Interviewer: What chemical problem does this site on a bacterial RNA polymerase sigma factor pose?

Designer: It mixes leucines and aromatic rings with positively charged arginines, mostly on helices. Our binder, a nanobody, has to cover greasy surface while accommodating charges that are costly to shield from water. Every structure and binding effect discussed here is predicted by computation, not measured.

Interviewer: The target sequence is: DDLTLQEALNGFLGMLGEEKRNIFLRRYWYLDSVAEIAKRFGVSQSKVKTTLFRIRKQLREYLRKEGYTV

The starting nanobody is: QVQLVESGGGLVQAGGSLRLSCAVSGRSIRNYYVGWFRQAPGKEREFVATISGSSGTTLYADSVKGRFTISRDTAKNMVFLQMNSLKIEDTALYYCAVGLAILRGAAHLDDAYDYWGQGTQVTVSS

Predicted complex (target, then binder):
């Protein structure tokens, strides 16, 4: 399951636009704070939170369409 | 629909113990981290502990290590938080939450969790 989810995740990340992908990776893999990300990308903290929420929703939808029970 | 229902909260004296339960419906916990967070009045919500539904791998906040134990029962689709040696500072509304297992490196972050329960109150008195 973890390997299968990892392959799906890599496919999903490849479909994201560069900025959204970078924001998502910085939050969840590099563990940058929302404030650090907002500063780096020149956007509000609220915008970062909204973007991350939408990307997680898109990821869940992508995984469901690929047949994963999430 | 994913629903999370916490139970087991209550009033307890300092030094005492409580066991919280989180019942998850609508989805198997196998594909999620199931975590506990808490929020005291006037404070930000903070991470307590989390467990992988599949592997059983756990992570604890430093403030609760050695006192709290998280466990799971995948057949019942439940997660438990055994809280021992309770302190007044543990007083809070305790939430369970589920987040995608693929975000495992961020399992301590509340914005890695998509579905939340309504919470159960734990009050520790002197």
């Amino acid at each position: 399951d973890d390997l299968t989810l990892q392959e799906a995740l890599n496919g999903f990340l490849g479909m994201l636009g560069e900025e959204k992908r970078n924001i998502f990776l910085r939050r969840y893999w590099y563990l940058d704070s929302v404030a650090e990300i907002a500063k780096r990308f020149g956007v509000s903290q609220s915008k970062v939170k909204t973007t991350l929420f939408r990307i997680r929703k898109q990821l869940r939808e992508y995984l469901r369409k690929e047949g994963y029970t999430v | 629909q994913v629903q999370l229902v916490e139970s087991g909260g209550g009033l307890v004296q300092a030094g005492g113990s409580l066991r919280l339960s989180c019942a998850v419906s609508g989805r198997s916990i196998r594909n999620y981290y199931v975590g506990w967070f808490r929020q005291a009045p006037g404070k930000e919500r903070e991470f307590v502990a989390t467990i992988s539904g599949s592997s059983g791998t756990t992570l604890y906040a430093d403030s609760v290590k050695g006192r709290f134990t998280i466990s799971r029962d995948t057949a019942k689709n439940m997660v438990f938080l055994q809280m021992n040696s309770l302190k007044i500072e543990d007083t809070a509304l305790y939430y369970c939450a589920v987040g995608l297992a693929i975000l495992r490196g961020a399992a301590h972050l509340d914005d890695a969790y998509d579905y939340w329960g309504q919470g159960t109150q734990v009050t520790v008195s002197s």

Numbering runs sequentially along each chain, with no antibody scheme. Each trial is compared with the reference, the best design so far. What does Arg27Phe in the nanobody's CDR1 loop do?

Designer: Predicted affinity decreases sharply. The binder's Arg27 sits near the like charge of target Arg64, but it also packs against target Val70 and hydrogen-bonds to its backbone. Phenylalanine rests on target Thr69 instead, and the hydrogen bond to that residue's backbone passes from binder Asn31 to Tyr32. Relieving the repulsion apparently cannot make up for the lost contacts.

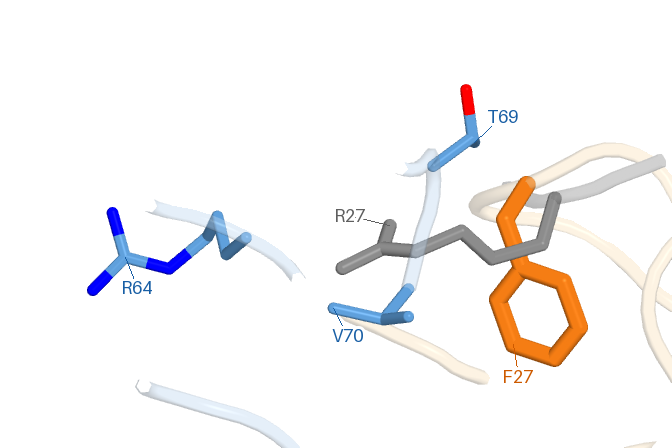
Arg27Phe beside Arg64, Thr69 and Val70, with the old side chain in gray, the new one in orange and target residues in blue. Dashes in these pictures mark polar contacts in a single prediction; some don't hold up in repeat predictions, and the text doesn't count them.

Interviewer: What about Gly105Tyr in CDR3?

Designer: It is predicted to improve binding, and this design becomes the reference. Glycine only grazes target Tyr28 and Leu31, whereas tyrosine packs against target Trp29. The added aromatic contact may help, as may replacing a very flexible residue in the loop.

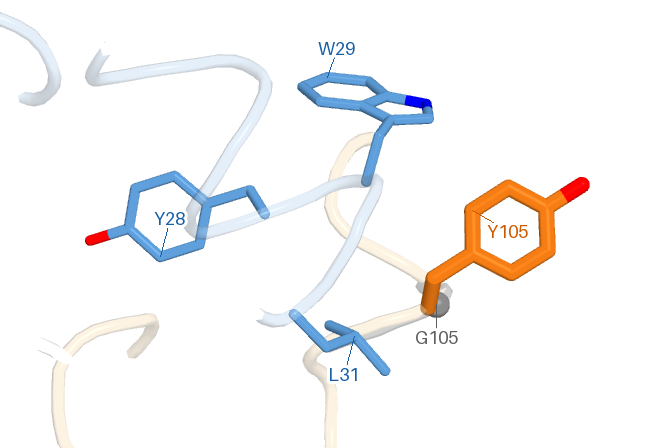
Gly105Tyr with target Tyr28, Trp29 and Leu31.

Interviewer: How does Ala101Ile, in the same loop, fare?

Designer: Predicted affinity is essentially unchanged, so alanine stays. It has no steady contact with the target, and isoleucine merely brushes target Leu5. Elsewhere, binder Ile102 gains packing against target Leu59 while binder Leu109 loses it against target Arg27, perhaps an even trade.

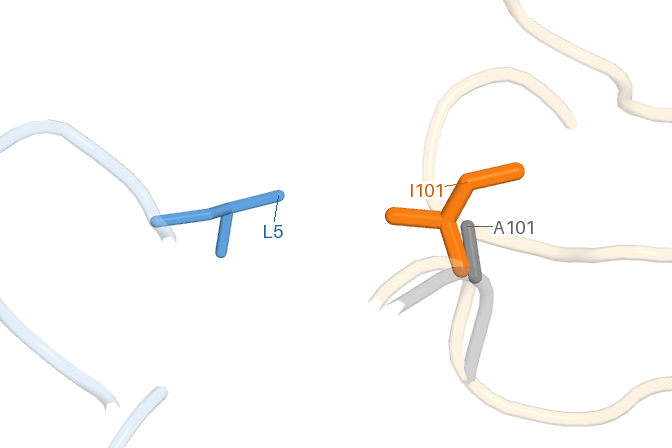
Ala101Ile with target Leu5.

Interviewer: And Asp111Trp, further along CDR3?

Designer: That variant is expected to be a much weaker binder. Asp111 forms a salt bridge with target Arg27, and makes hydrogen bonds involving backbone with target Tyr28 and Arg56. With tryptophan, no reliable bound arrangement emerges, so I cannot describe new contacts. Losing the charge and adding a bulky ring could both contribute.

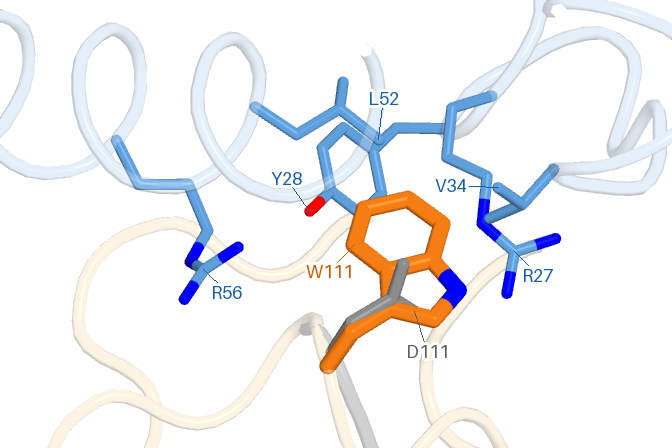
Asp111Trp laid onto the earlier design's pose, with target Arg27, Tyr28, Val34, Leu52 and Arg56.

Interviewer: What happens with Tyr105Phe?

Designer: Affinity is predicted to hold steady, and the reference keeps tyrosine. Phenylalanine packs against target Trp29 as tyrosine does, which suggests the hydroxyl adds little. Binder Arg27 also loses a contact with target Thr69, at no evident cost.

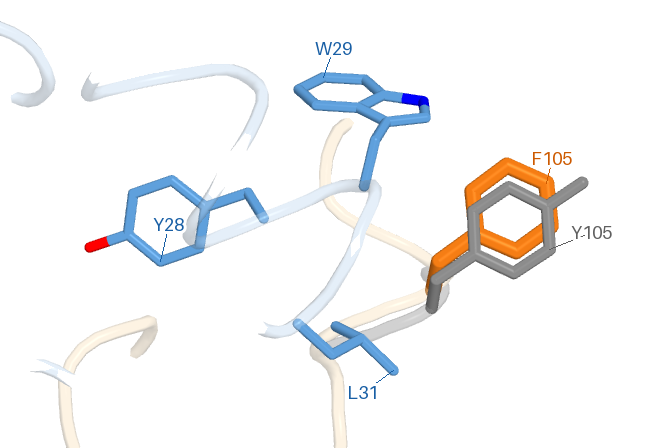
Tyr105Phe with target Tyr28, Trp29 and Leu31.

Interviewer: What does Ile102Ser do in CDR3?

Designer: It is predicted to impair binding severely. Isoleucine lies against target Leu5, Gln6 and Leu9. Serine still reaches both leucines, but a small polar side chain is probably a poor partner for them, since its hydroxyl gives up water for little return. Binder Ser54 gains a hydrogen bond to target Asp2, which does not rescue the design, and binder Arg27 loses its packing against target Thr69.

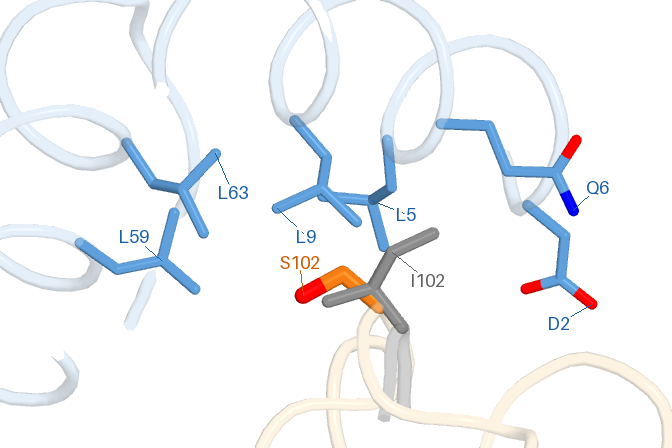
Ile102Ser with target Asp2, Leu5, Gln6, Leu9, Leu59 and Leu63.

Interviewer: How about Tyr105Asn?

Designer: The prediction shows no real change in affinity, so tyrosine remains. Asparagine gives up the packing against target Trp29 and only skims it, along with target Tyr28 and Leu31. Ring stacking therefore cannot be the whole reason tyrosine outperforms glycine. Simply having a less flexible residue here may matter, though the contacts do not settle that.

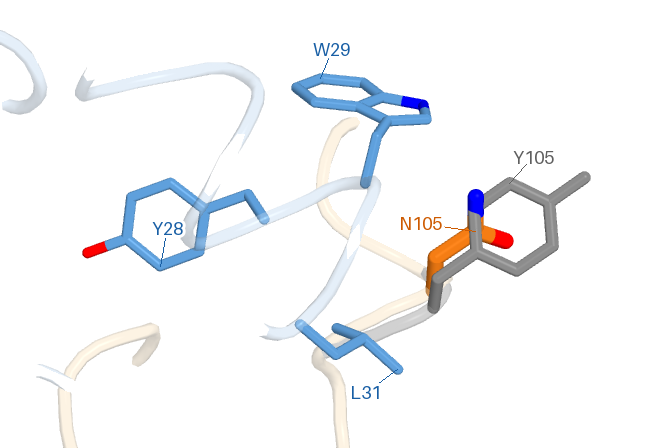
Tyr105Asn with target Tyr28, Trp29 and Leu31.

Interviewer: What is the effect of Ser54Pro in CDR2?

Designer: This mutation is expected to reduce affinity. Serine makes only glancing contact with target Asp2, and proline has no steady contact at all. So small a loss hardly explains the result. Proline restricts the backbone and lacks an amide hydrogen, so it may distort the loop.

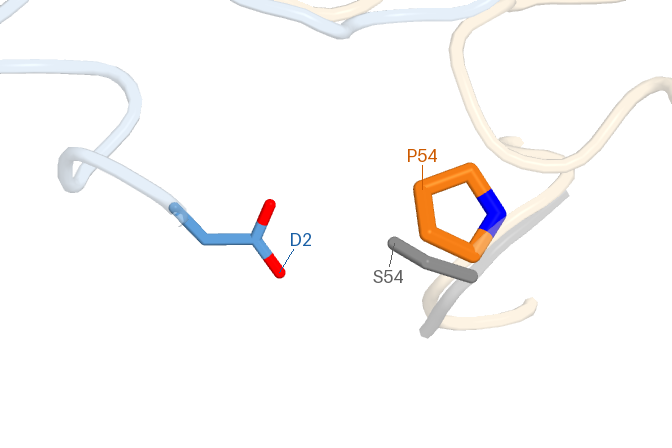
Ser54Pro with target Asp2.

Interviewer: And Asp111Leu?

Designer: Predicted affinity decreases steeply. Leucine is much closer to aspartate in size than tryptophan is, but it cannot form the salt bridge to target Arg27, and again the model finds no convincing way to dock the nanobody. Together, the two trials point to a need for the carboxylate, beyond any problem of bulk.

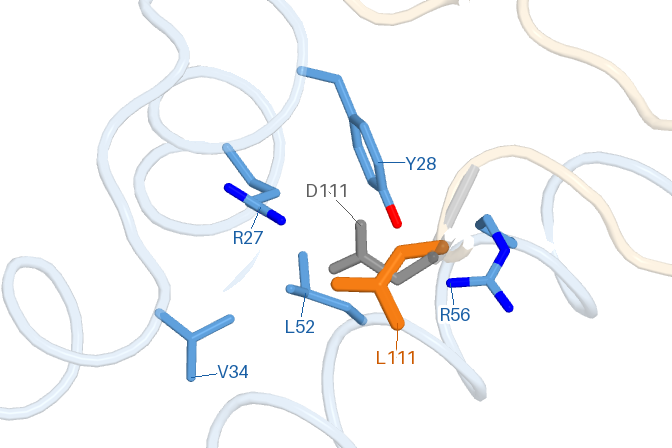
Asp111Leu laid onto the earlier design's pose, with target Arg27, Tyr28, Val34, Leu52 and Arg56.

Interviewer: What about Asp114Gly, also in CDR3?

Designer: A far weaker binder is expected. Asp114 forms salt bridges with target Arg56 and Arg60, and packs against the latter. Glycine removes the side chain altogether, and the placement of the nanobody becomes uncertain. The lost charge pairing is a likely cause, although this trial cannot separate it from added loop flexibility.

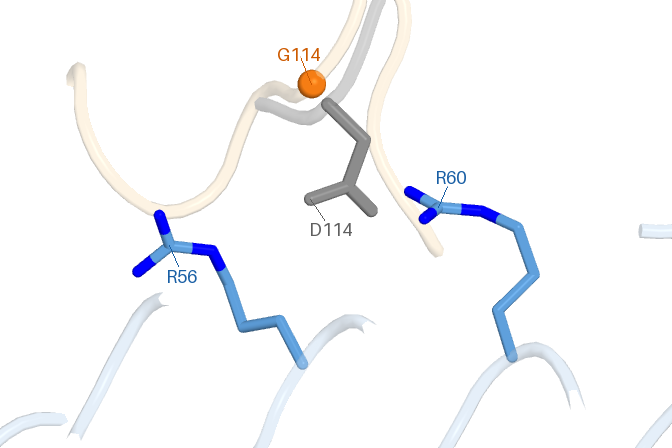
Asp114Gly with target Arg56 and Arg60.

Interviewer: How does Ala106Met in that loop turn out?

Designer: It is predicted to impair binding greatly. Alanine's methyl group sits against target Tyr28, while the methionine variant yields no trustworthy pose. Both side chains are nonpolar, so I infer that the difficulty is space: the loop may lie too close to the target to admit anything so long.

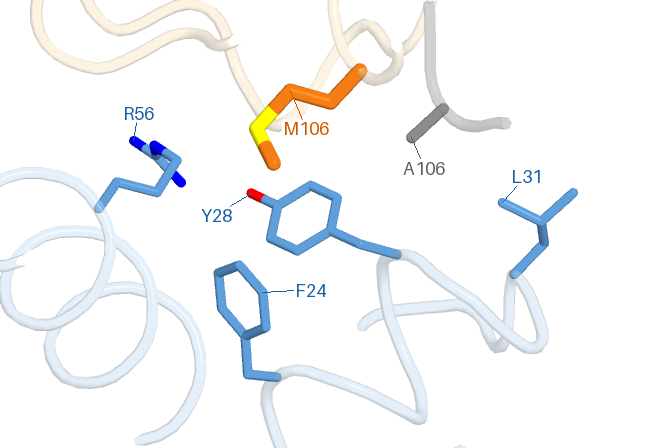
Ala106Met with target Phe24, Tyr28, Leu31 and Arg56.

Interviewer: And Ile102Val?

Designer: Predicted affinity increases, and valine joins Tyr105 in the new reference. It keeps the packing against target Leu5 and Leu9 but drops target Gln6, while binder Arg27 loses its contact with target Thr69. Serine shows those same losses with the opposite outcome, so the contacts alone do not explain the gain. Valine plausibly fits more comfortably than isoleucine while keeping the hydrophobic character that serine lacks.

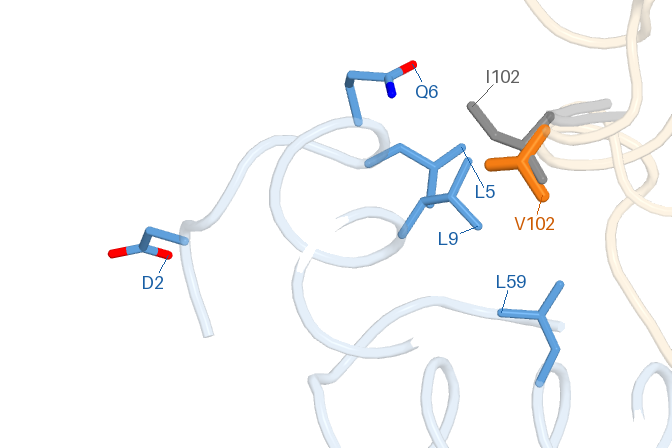
Ile102Val with target Asp2, Leu5, Gln6, Leu9 and Leu59.

Interviewer: What does Ser54Asp do?

Designer: It leaves predicted affinity about where it is, and serine is retained. In this reference, neither residue makes steady contact with the target. Tolerance of a new charge here fits the idea that proline's penalty comes from its effect on the backbone.

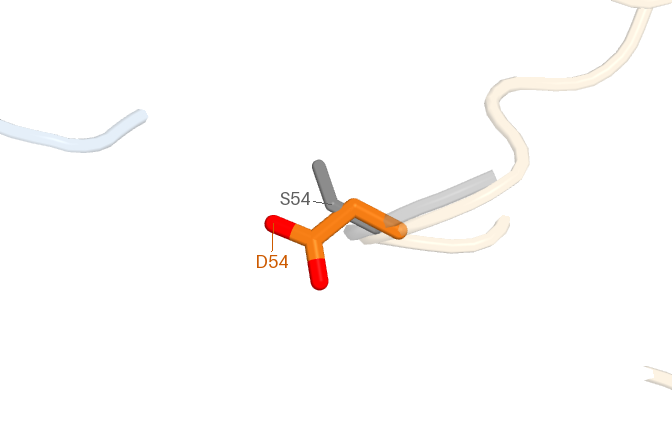
Ser54Asp, with no target residue close enough to be drawn.

Interviewer: What about Gly26Ser in CDR1?

Designer: This mutation is expected to enhance affinity, and it is carried forward into the reference. Glycine has no steady target contact, and serine just brushes target Thr69. The larger changes are elsewhere. Binder Arg27 is no longer close to target Arg64 and gives up its packing and hydrogen bond with target Val70, while binder Tyr115 picks up a hydrogen bond to Arg64. Exchanging a repulsion for a hydrogen bond may explain the benefit. It also suggests that Arg27Phe suffers from something besides losing Val70, perhaps the way the ring rearranges the loop.

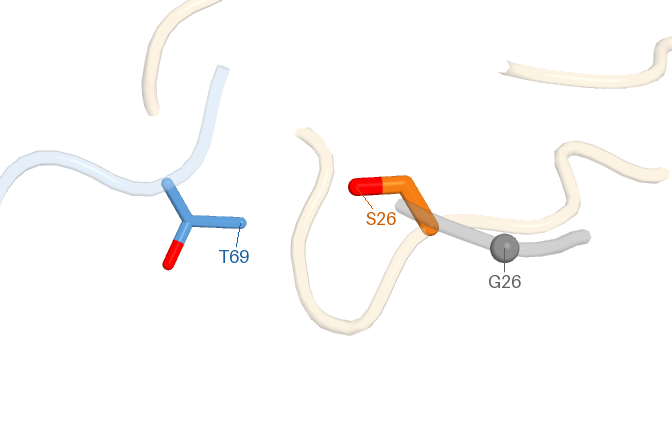
Gly26Ser with target Thr69.

Interviewer: How does Asp110Glu in CDR3 compare?

Designer: Binding is predicted to be neither better nor worse, so aspartate stays. Neither acid has a steady partner on the target. The mutation keeps the charge and adds one methylene where the interface seems indifferent to it.

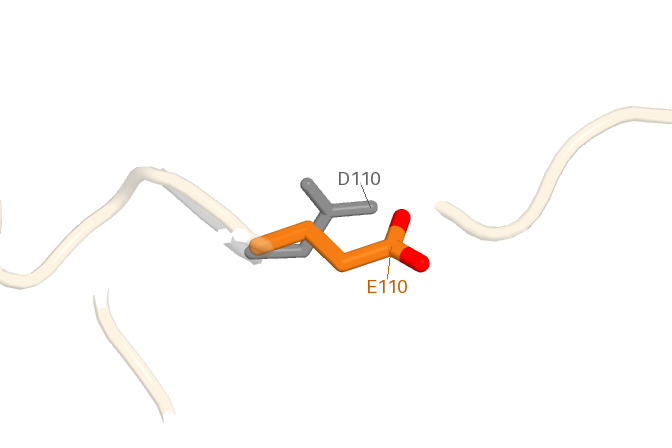
Asp110Glu, with no target residue close enough to be drawn.

Interviewer: And Asp114Gln?

Designer: Predicted affinity decreases by a wide margin. The salt bridges to target Arg56 and Arg60 disappear, leaving glutamine in faint contact with Arg60, and binder Tyr115 loses its hydrogen bond to target Arg64. Glutamine is polar and does not loosen the backbone as glycine does, so the missing negative charge is the simplest explanation for both results.

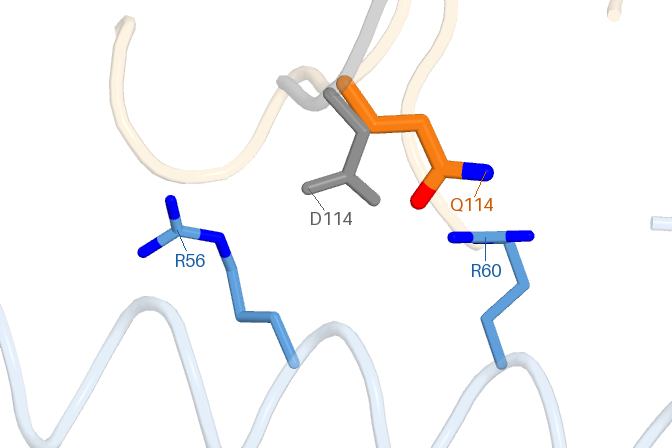
Asp114Gln with target Arg56 and Arg60.

Interviewer: What happens with Tyr105His?

Designer: The variant is expected to bind about as well as the reference, which keeps tyrosine. Histidine's smaller, more polar ring still packs against target Trp29. With phenylalanine and asparagine also tolerated, this position looks permissive, and only glycine fares worse among the residues tried.

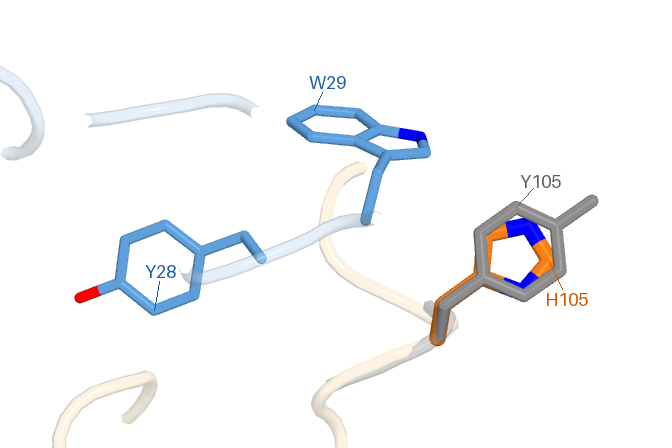
Tyr105His with target Tyr28 and Trp29.

Interviewer: What about Leu103Tyr in CDR3?

Designer: No appreciable change in affinity is predicted, and leucine is kept. It already packs against target Phe24, Tyr28 and Trp29. Tyrosine preserves those contacts and reaches target Arg56 and Leu59 too, while binder Asp111 gains packing against target Tyr28. The extra contact brings no net benefit, possibly because accommodating a larger, partly polar side chain carries its own cost.

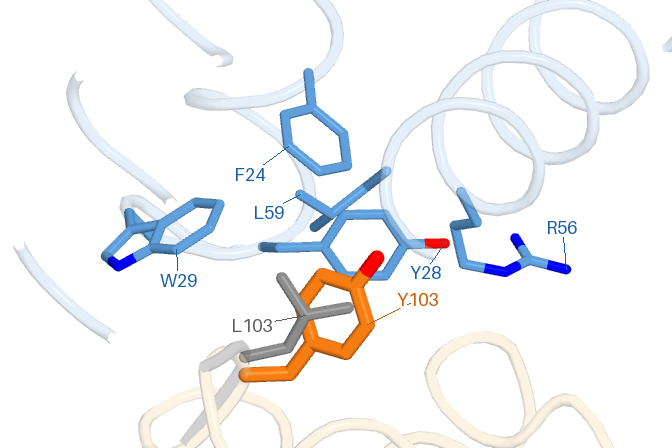
Leu103Tyr with target Phe24, Tyr28, Trp29, Arg56 and Leu59.

Interviewer: Which design comes out best overall?

Designer: The one carrying Gly26Ser/Ile102Val/Gly105Tyr. It is expected to be a much stronger binder than the starting nanobody, and its interface is modelled with confidence. Its sequence is: QVQLVESGGGLVQAGGSLRLSCAVSSRSIRNYYVGWFRQAPGKEREFVATISGSSGTTLYADSVKGRFTISRDTAKNMVFLQMNSLKIEDTALYYCAVGLAVLRYAAHLDDAYDYWGQGTQVTVSS

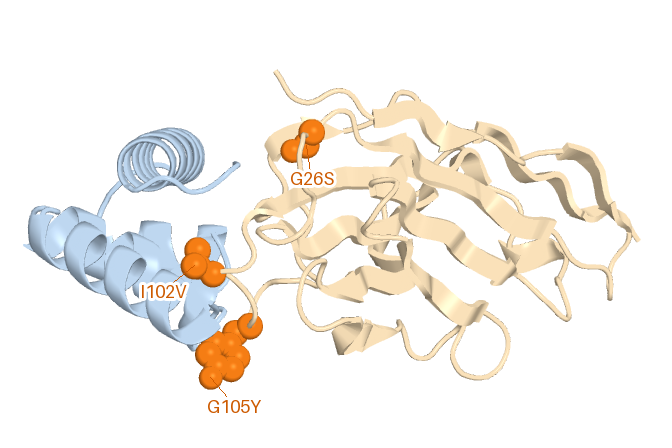
The whole final complex, with the target in pale blue, the binder in pale orange and the side chains that differ from the start as orange spheres.

Interviewer: So what does this target want from a binder?

Designer: The predictions favor a CDR3 that combines well-placed acids with compact hydrophobic packing. Binder Asp111 pairs with target Arg27, and binder Asp114 with target Arg56 and Arg60. On the nonpolar side, they favor valine at binder position 102 against target Leu5 and Leu9, leucine or tyrosine at 103 against the aromatic cluster, and a small residue at 106 against target Tyr28. Position 105, beside target Trp29, accepts several side chains in place of glycine.

In CDR1, serine is preferred to glycine at 26, and binder Asn31 and Tyr32 hold target Thr69 and Val70. Binder Leu100 covers target Leu59, Leu63 and Val70, and binder Tyr115 hydrogen-bonds to target Arg60 and Arg64, though no trial mutates these four binder residues.

The predictions argue against neutralizing either salt-bridging aspartate, and against serine at binder position 102, bulk at 106, proline at 54 or phenylalanine at 27. Charge pairing and fit appear to matter more than simply touching more of the target.